Target, an exosome protein from a Candidatus Bathyarchaeota archaeon: MAKQRPVQHLEINALVHATEDTERVEKAVSNLFPEGIEVPPYEAVKLEGVFGDSLSMLKWTLKNRRPATETFNNMLRGLNSLDLQQVLETLSARIDENKNMYMRLDKQKAALGVTRLGNRDSIRIKARLLVLHKADPVKRMQDHIQELTQDA

Starting design, a 94-residue minibinder: MSKLEELEKKKKEVHKKYEKIVDKVKDKNSPLMIYLDEADFLVIMGENEEDLKMIELLIKNAKKEAKTEKDKEMVELAKEMLELQKQIIEEKKK

The site lay across the target's strands and neighboring loops. On one side, target V45, L47 and M57 formed a hydrophobic patch, covered by binder I34 and Y35 from helix 2 and L57 and L58 from helix 3. On the other, binder F41 sat among target Y102, R104, R124 and I125, while acidic binder residues paired with the target's arginines. Helix 1 reached an acidic target loop carrying D96 and E97.

All structures and effects on binding described here were computed, not measured. Each mutant was built on and compared with the reference, the best design up to that point.

F41S+D51G was a far poorer predicted binder than the starting design. No reliable pose emerged, so any explanation rests on what was removed. Serine could not fill the space of the F41 ring, and glycine gave up the D51 salt bridge to target R104 while probably loosening helix 3.

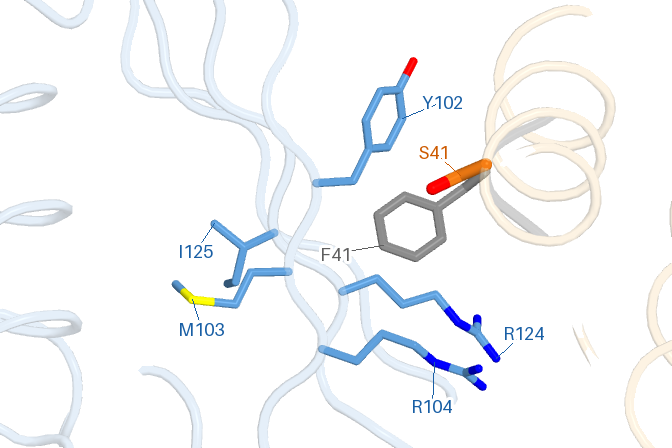
F41S laid onto the reference pose near target Y102, R104 and R124, with the old side chain gray, the new one orange and target residues blue. These views use one predicted model apiece and draw its polar contacts as dashes; the description keeps to bonds found in a majority of the models.

F41L+M45D was predicted to weaken binding. Leucine still touched target Y102 and R124, but left R104 and I125 for N13 and K126. Aspartate replaced methionine's packing on target Y102 and R104 with a salt bridge to R104. The new charge pair apparently did not repay the lost nonpolar contact.

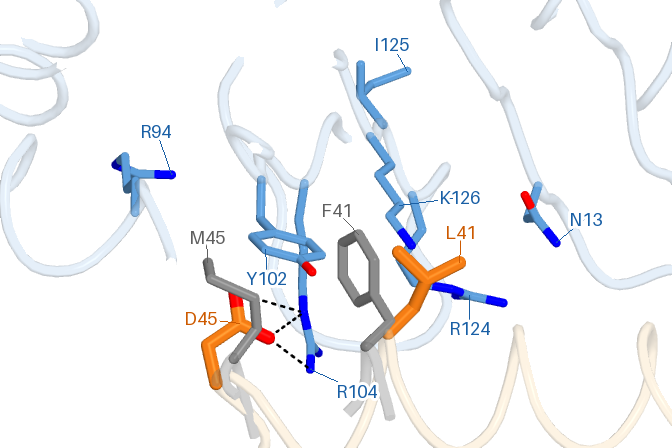
F41L+M45D with target N13, Y102, R104, R124 and K126.

P31S+M45R was predicted to weaken binding sharply, and the model could not place it with confidence. Binder P31 had rested on target V45, and M45 on target Y102 and R104. An arginine beside R104 may have been repelled, though the loss of proline could also have mattered.

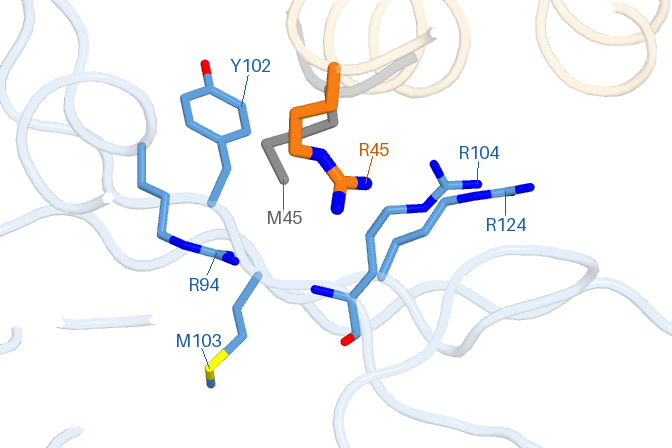
M45R laid onto the reference pose near target R94, Y102, R104 and R124.

I34V+E50R also gave a much poorer predicted binder, with no dependable pose. Valine only trimmed the side chain lying on target V45 and M57. The likelier cause was the charge reversal, which turned the E50 salt bridge with target R120 into a potential repulsion.

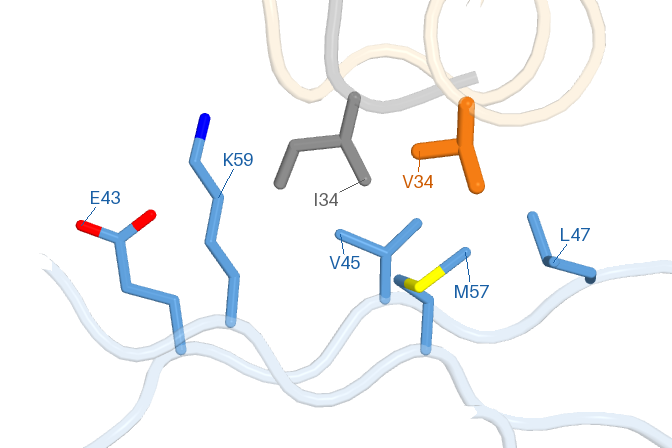
I34V with target V45, L47 and M57.

E19R+I34A was predicted to strengthen binding and became the reference. Binder E19 had been close to the like-charged target D96. Arginine removed that conflict, although it lay near another like charge, target K126. Alanine kept the contact with target V45 but lost M57, and binder L57 gained target V50. Relief of acidic repulsion was a plausible reason, but neither mutation was tested alone.

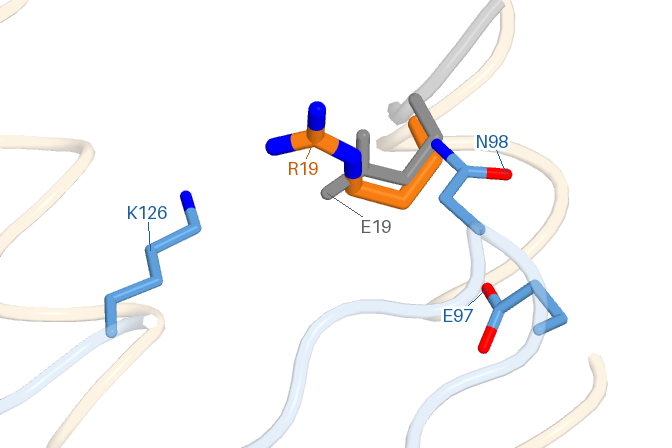
E19R with target E97, N98 and K126.

K16I+N61E was a far poorer predicted binder than this new reference. Isoleucine packed against target E97, which lysine had only grazed. Glutamate lost both N61's packing on target L47 and its hydrogen bond to the E48 backbone, where an amide can donate a hydrogen and a carboxylate cannot. Binder Y35 also came away from target V45 and M57 and lost its hydrogen bond to the K46 backbone.

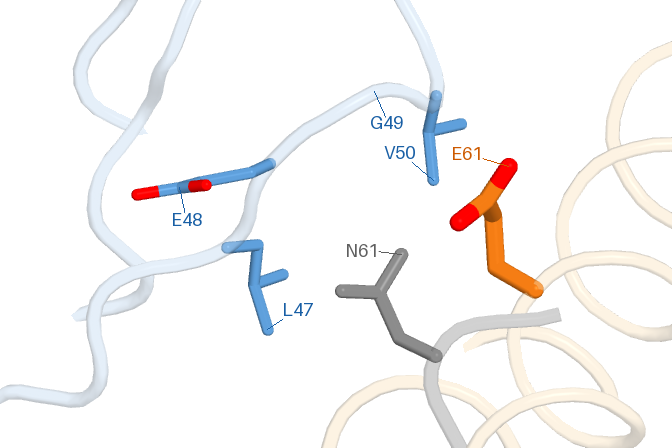
N61E with target L47, E48, G49 and V50.

With F41W+D51H, predicted binding weakened greatly. Tryptophan kept phenylalanine's partners and added a backbone hydrogen bond to target R104, but histidine made no lasting contact in place of the D51 salt bridge. The pose shifted, and binder Y35 lost the same contacts. Losing the acid may have cost more than enlarging the ring could return.

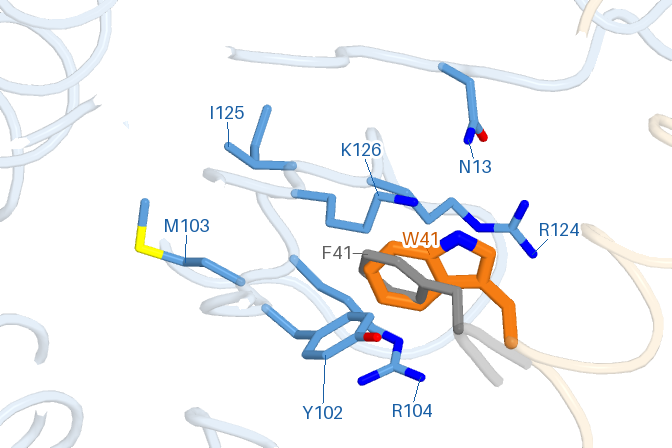
F41W with target Y102, R104, R124 and I125.

A34N+L57G made a poorer predicted binder. Asparagine added packing on target L47 and a hydrogen bond to K59. However, binder L57 had covered target L47, G49 and V50, whereas glycine hardly reached V50. Binder Y35 moved its hydrogen bond to the target E48 backbone and left V45 and M57. The polar gains seemed insufficient to offset the stripped hydrophobic patch.

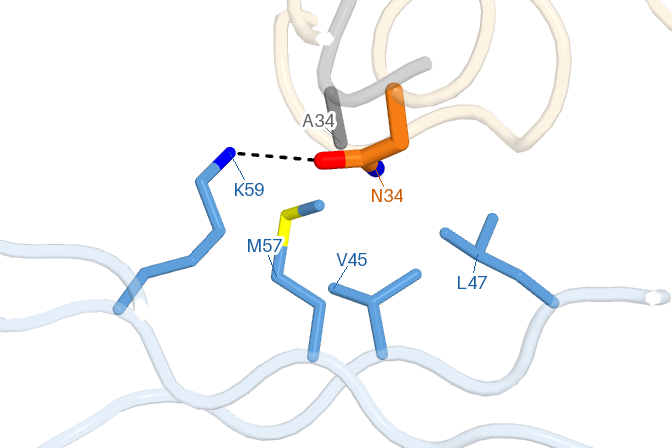
A34N with target V45, L47, M57 and K59.

Y35F+N48Y was predicted to weaken binding severely and yielded no trustworthy pose. Phenylalanine lacks the hydroxyl that presumably linked binder Y35 to the target K46 backbone. Tyrosine also put a large ring in a binder loop that had just brushed target N119 and R120. Either change could have been responsible.

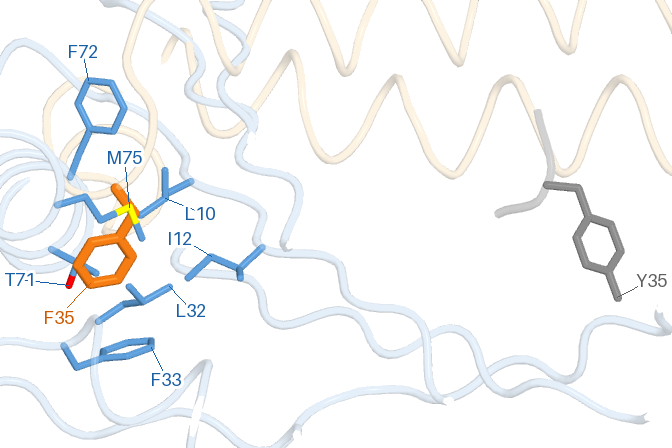
Y35F laid onto the reference pose, with target L10, I12, L32, F33 and F72 among the residues drawn.

Predicted binding was weaker for E50L+L57R. Leucine touched target R120 but could not form glutamate's salt bridge, while arginine kept target V50 and lost L47 and G49. The pose moved, again pulling binder Y35 from target V45, K46 and M57. Each position had apparently received the chemistry better suited to the other.

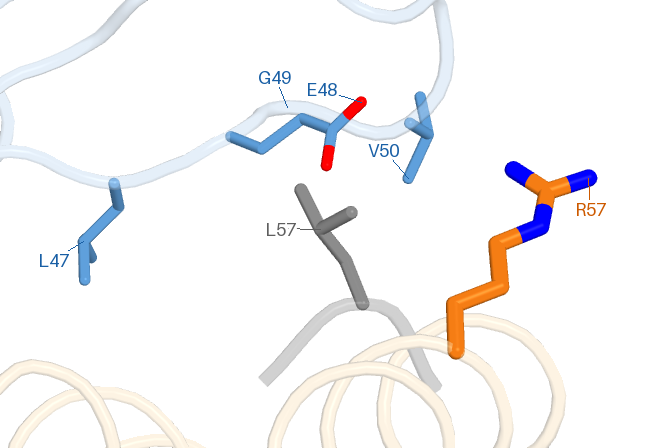
L57R with target L47, E48, G49 and V50.

H15R+N29T was a better predicted binder and took over as the reference, carrying E19R+I34A with it. Histidine had only packed on target D96. Arginine kept that contact and added a salt bridge to D96 and a hydrogen bond to target Y102. Binder M45 exchanged packing on target R104 for a backbone hydrogen bond. Position 29 went from grazing target E43 to no steady contact, so the long, positive side chain at 15 was the more likely source of the gain.

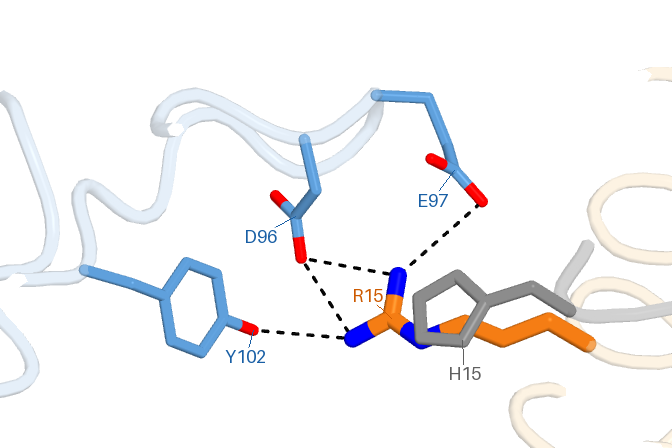
H15R with target D96, E97 and Y102.

R19L+M54E was predicted to weaken binding. Leucine escaped the like charge of target K126 but scarcely touched N98. Glutamate abandoned methionine's packing on target L15 and found no stable partner, and binder Y35 slipped toward the target E48 backbone. A charge probably suited this nonpolar spot poorly.

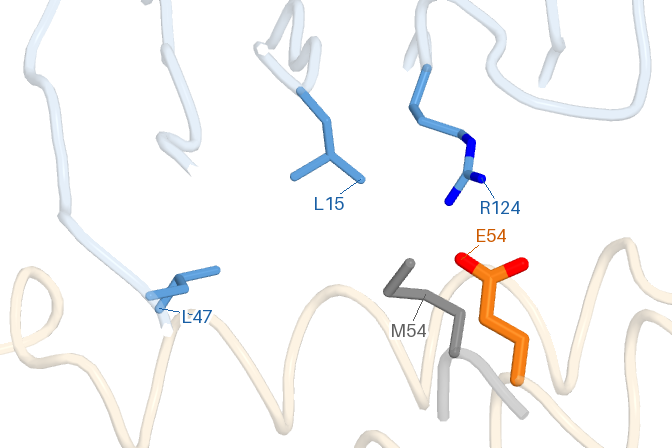
M54E with target L15, L47 and R124.

F41Y+L58P proved a much poorer predicted binder. Tyrosine gained a hydrogen bond to the target M103 backbone but lost I125. Proline gave up leucine's packing on target L47 and M57, and binder Y35 was displaced again. Since proline also disrupts helices, damage to helix 3 was a reasonable suspect.

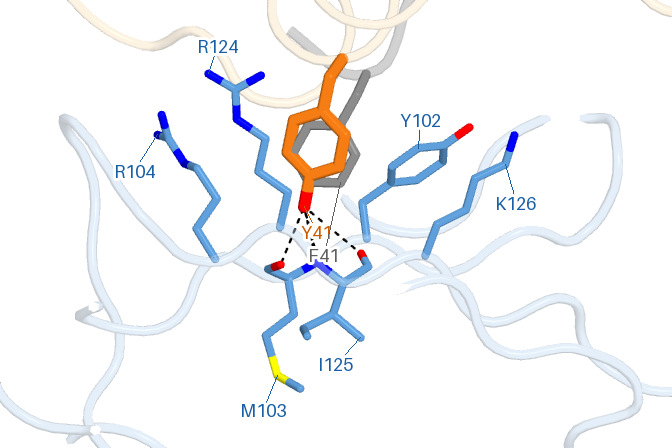
F41Y with target Y102, M103, R104, R124 and I125.

For M54E+L57F, the prediction was weaker binding. This time glutamate formed a salt bridge with target R124, still at the expense of L15. Phenylalanine retained target G49 and V50 but missed L47, and binder Y35 again lost its usual seat. An added salt bridge did not appear to replace well-fitted hydrophobic packing.

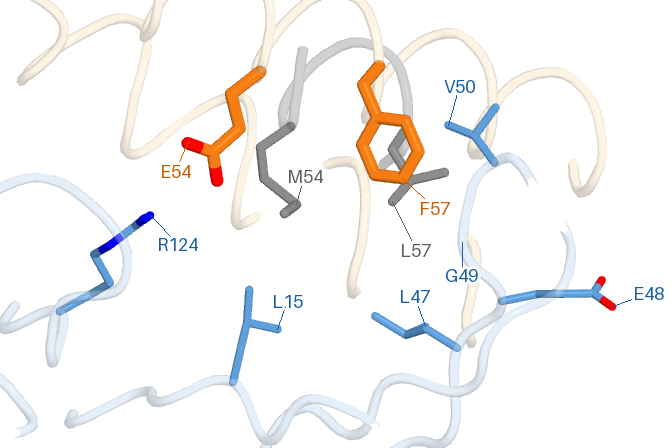
M54E+L57F with target L15, L47, G49, V50 and R124.

F41W+M54E was predicted to weaken binding substantially. Tryptophan traded target I125 for M103, and glutamate paired with target R120 and R124 instead of packing on L15. Binder R15 lost its packing on target D96, and Y35 lost target V45 and K46. Every mutant carrying M54E had fallen behind, with or without salt bridges, although each also carried another mutation.

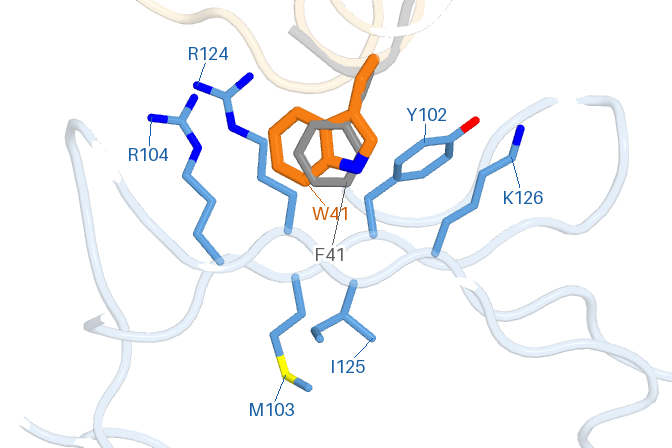
F41W with target Y102, M103, R104, R124 and I125.

E38K+F41L was a far poorer predicted binder. Lysine stayed on target M57 and hydrogen-bonded to N13, but forfeited the E38 salt bridge and packing with R124. Leucine again lost target R104 and I125, and binder R15 lost its hydrogen bond to target Y102. A positive charge was probably ill-suited to a position beside a target arginine.

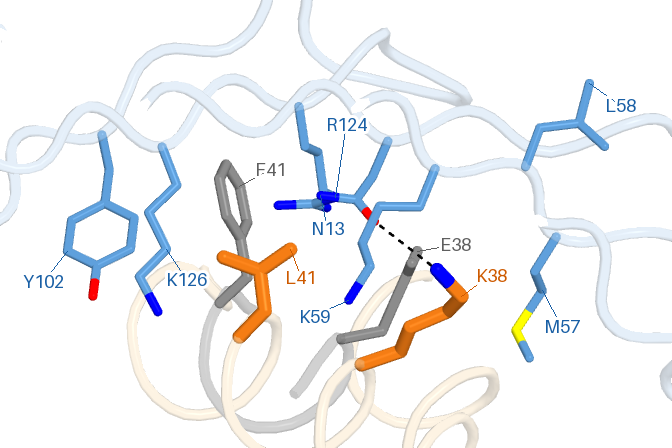
E38K+F41L with target N13, M57, Y102 and R124.

A34L+F41W left predicted binding essentially unchanged, so the reference stayed. Leucine extended from target V45 to E43 and K59. Tryptophan kept all of phenylalanine's partners, adding target M103 and a hydrogen bond to the I125 backbone. Against this, binder R15, Y35 and L57 lost packing on target D96, M57 and L47, respectively. Tryptophan could thus be accommodated in this pairing, suggesting that D51H and M54E contributed to the earlier losses.

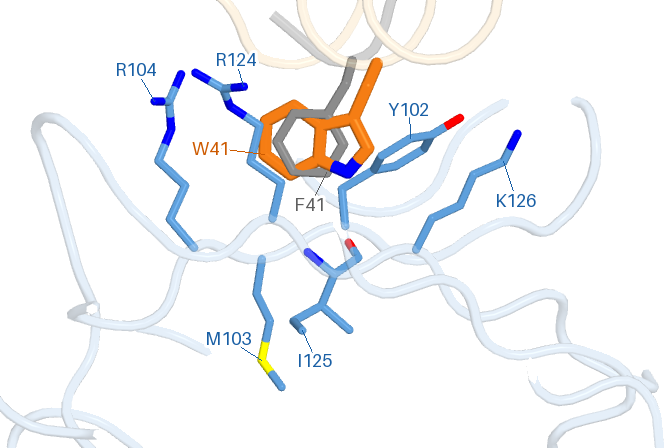
F41W with target Y102, M103, R104, R124 and I125.

The best design was H15R+E19R+N29T+I34A, a far better predicted binder than the start, with a confidently modelled interface.

Final sequence: MSKLEELEKKKKEVRKKYRKIVDKVKDKTSPLMAYLDEADFLVIMGENEEDLKMIELLIKNAKKEAKTEKDKEMVELAKEMLELQKQIIEEKKK

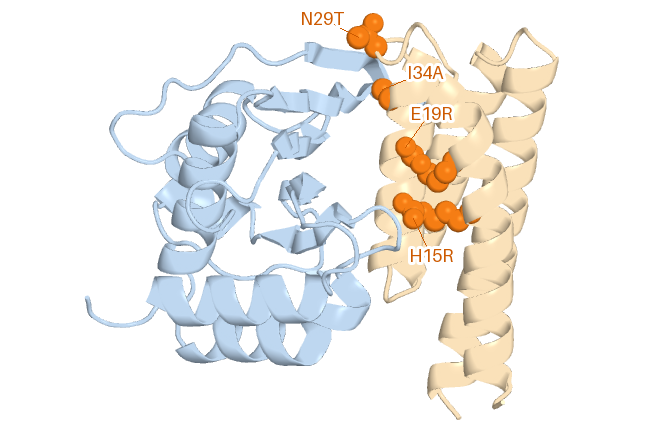
The final complex, with the target pale blue, the binder pale orange and the side chains that differ from the start as orange spheres.

For this target, the predictions favor an aromatic ring at binder position 41 against target Y102, R104, R124 and I125, flanked by nonpolar I44 and M45. Phenylalanine served well, and tryptophan at best broke even. They also favor hydrophobic cover from binder Y35, L57 and L58 over the patch around target L47, and from M54 over target L15. Binder Y35 and N61 supplied hydrogen bonds to the target backbone, and the Y35 bond to K46 disappeared in many weaker mutants. Position 34 accepted alanine or leucine in the pairings tried.

The favored charges are acids at binder 38, 50 and 51, facing target R124, R120 and R104, and arginine at 15, facing target D96, with no acid at 19. The predictions argue against removing or reversing the acids at 38, 50 and 51, putting charges at 45, 54 or 57, and placing glycine or proline in helix 3. Because mutations came in pairs, these preferences for individual positions remain inferences.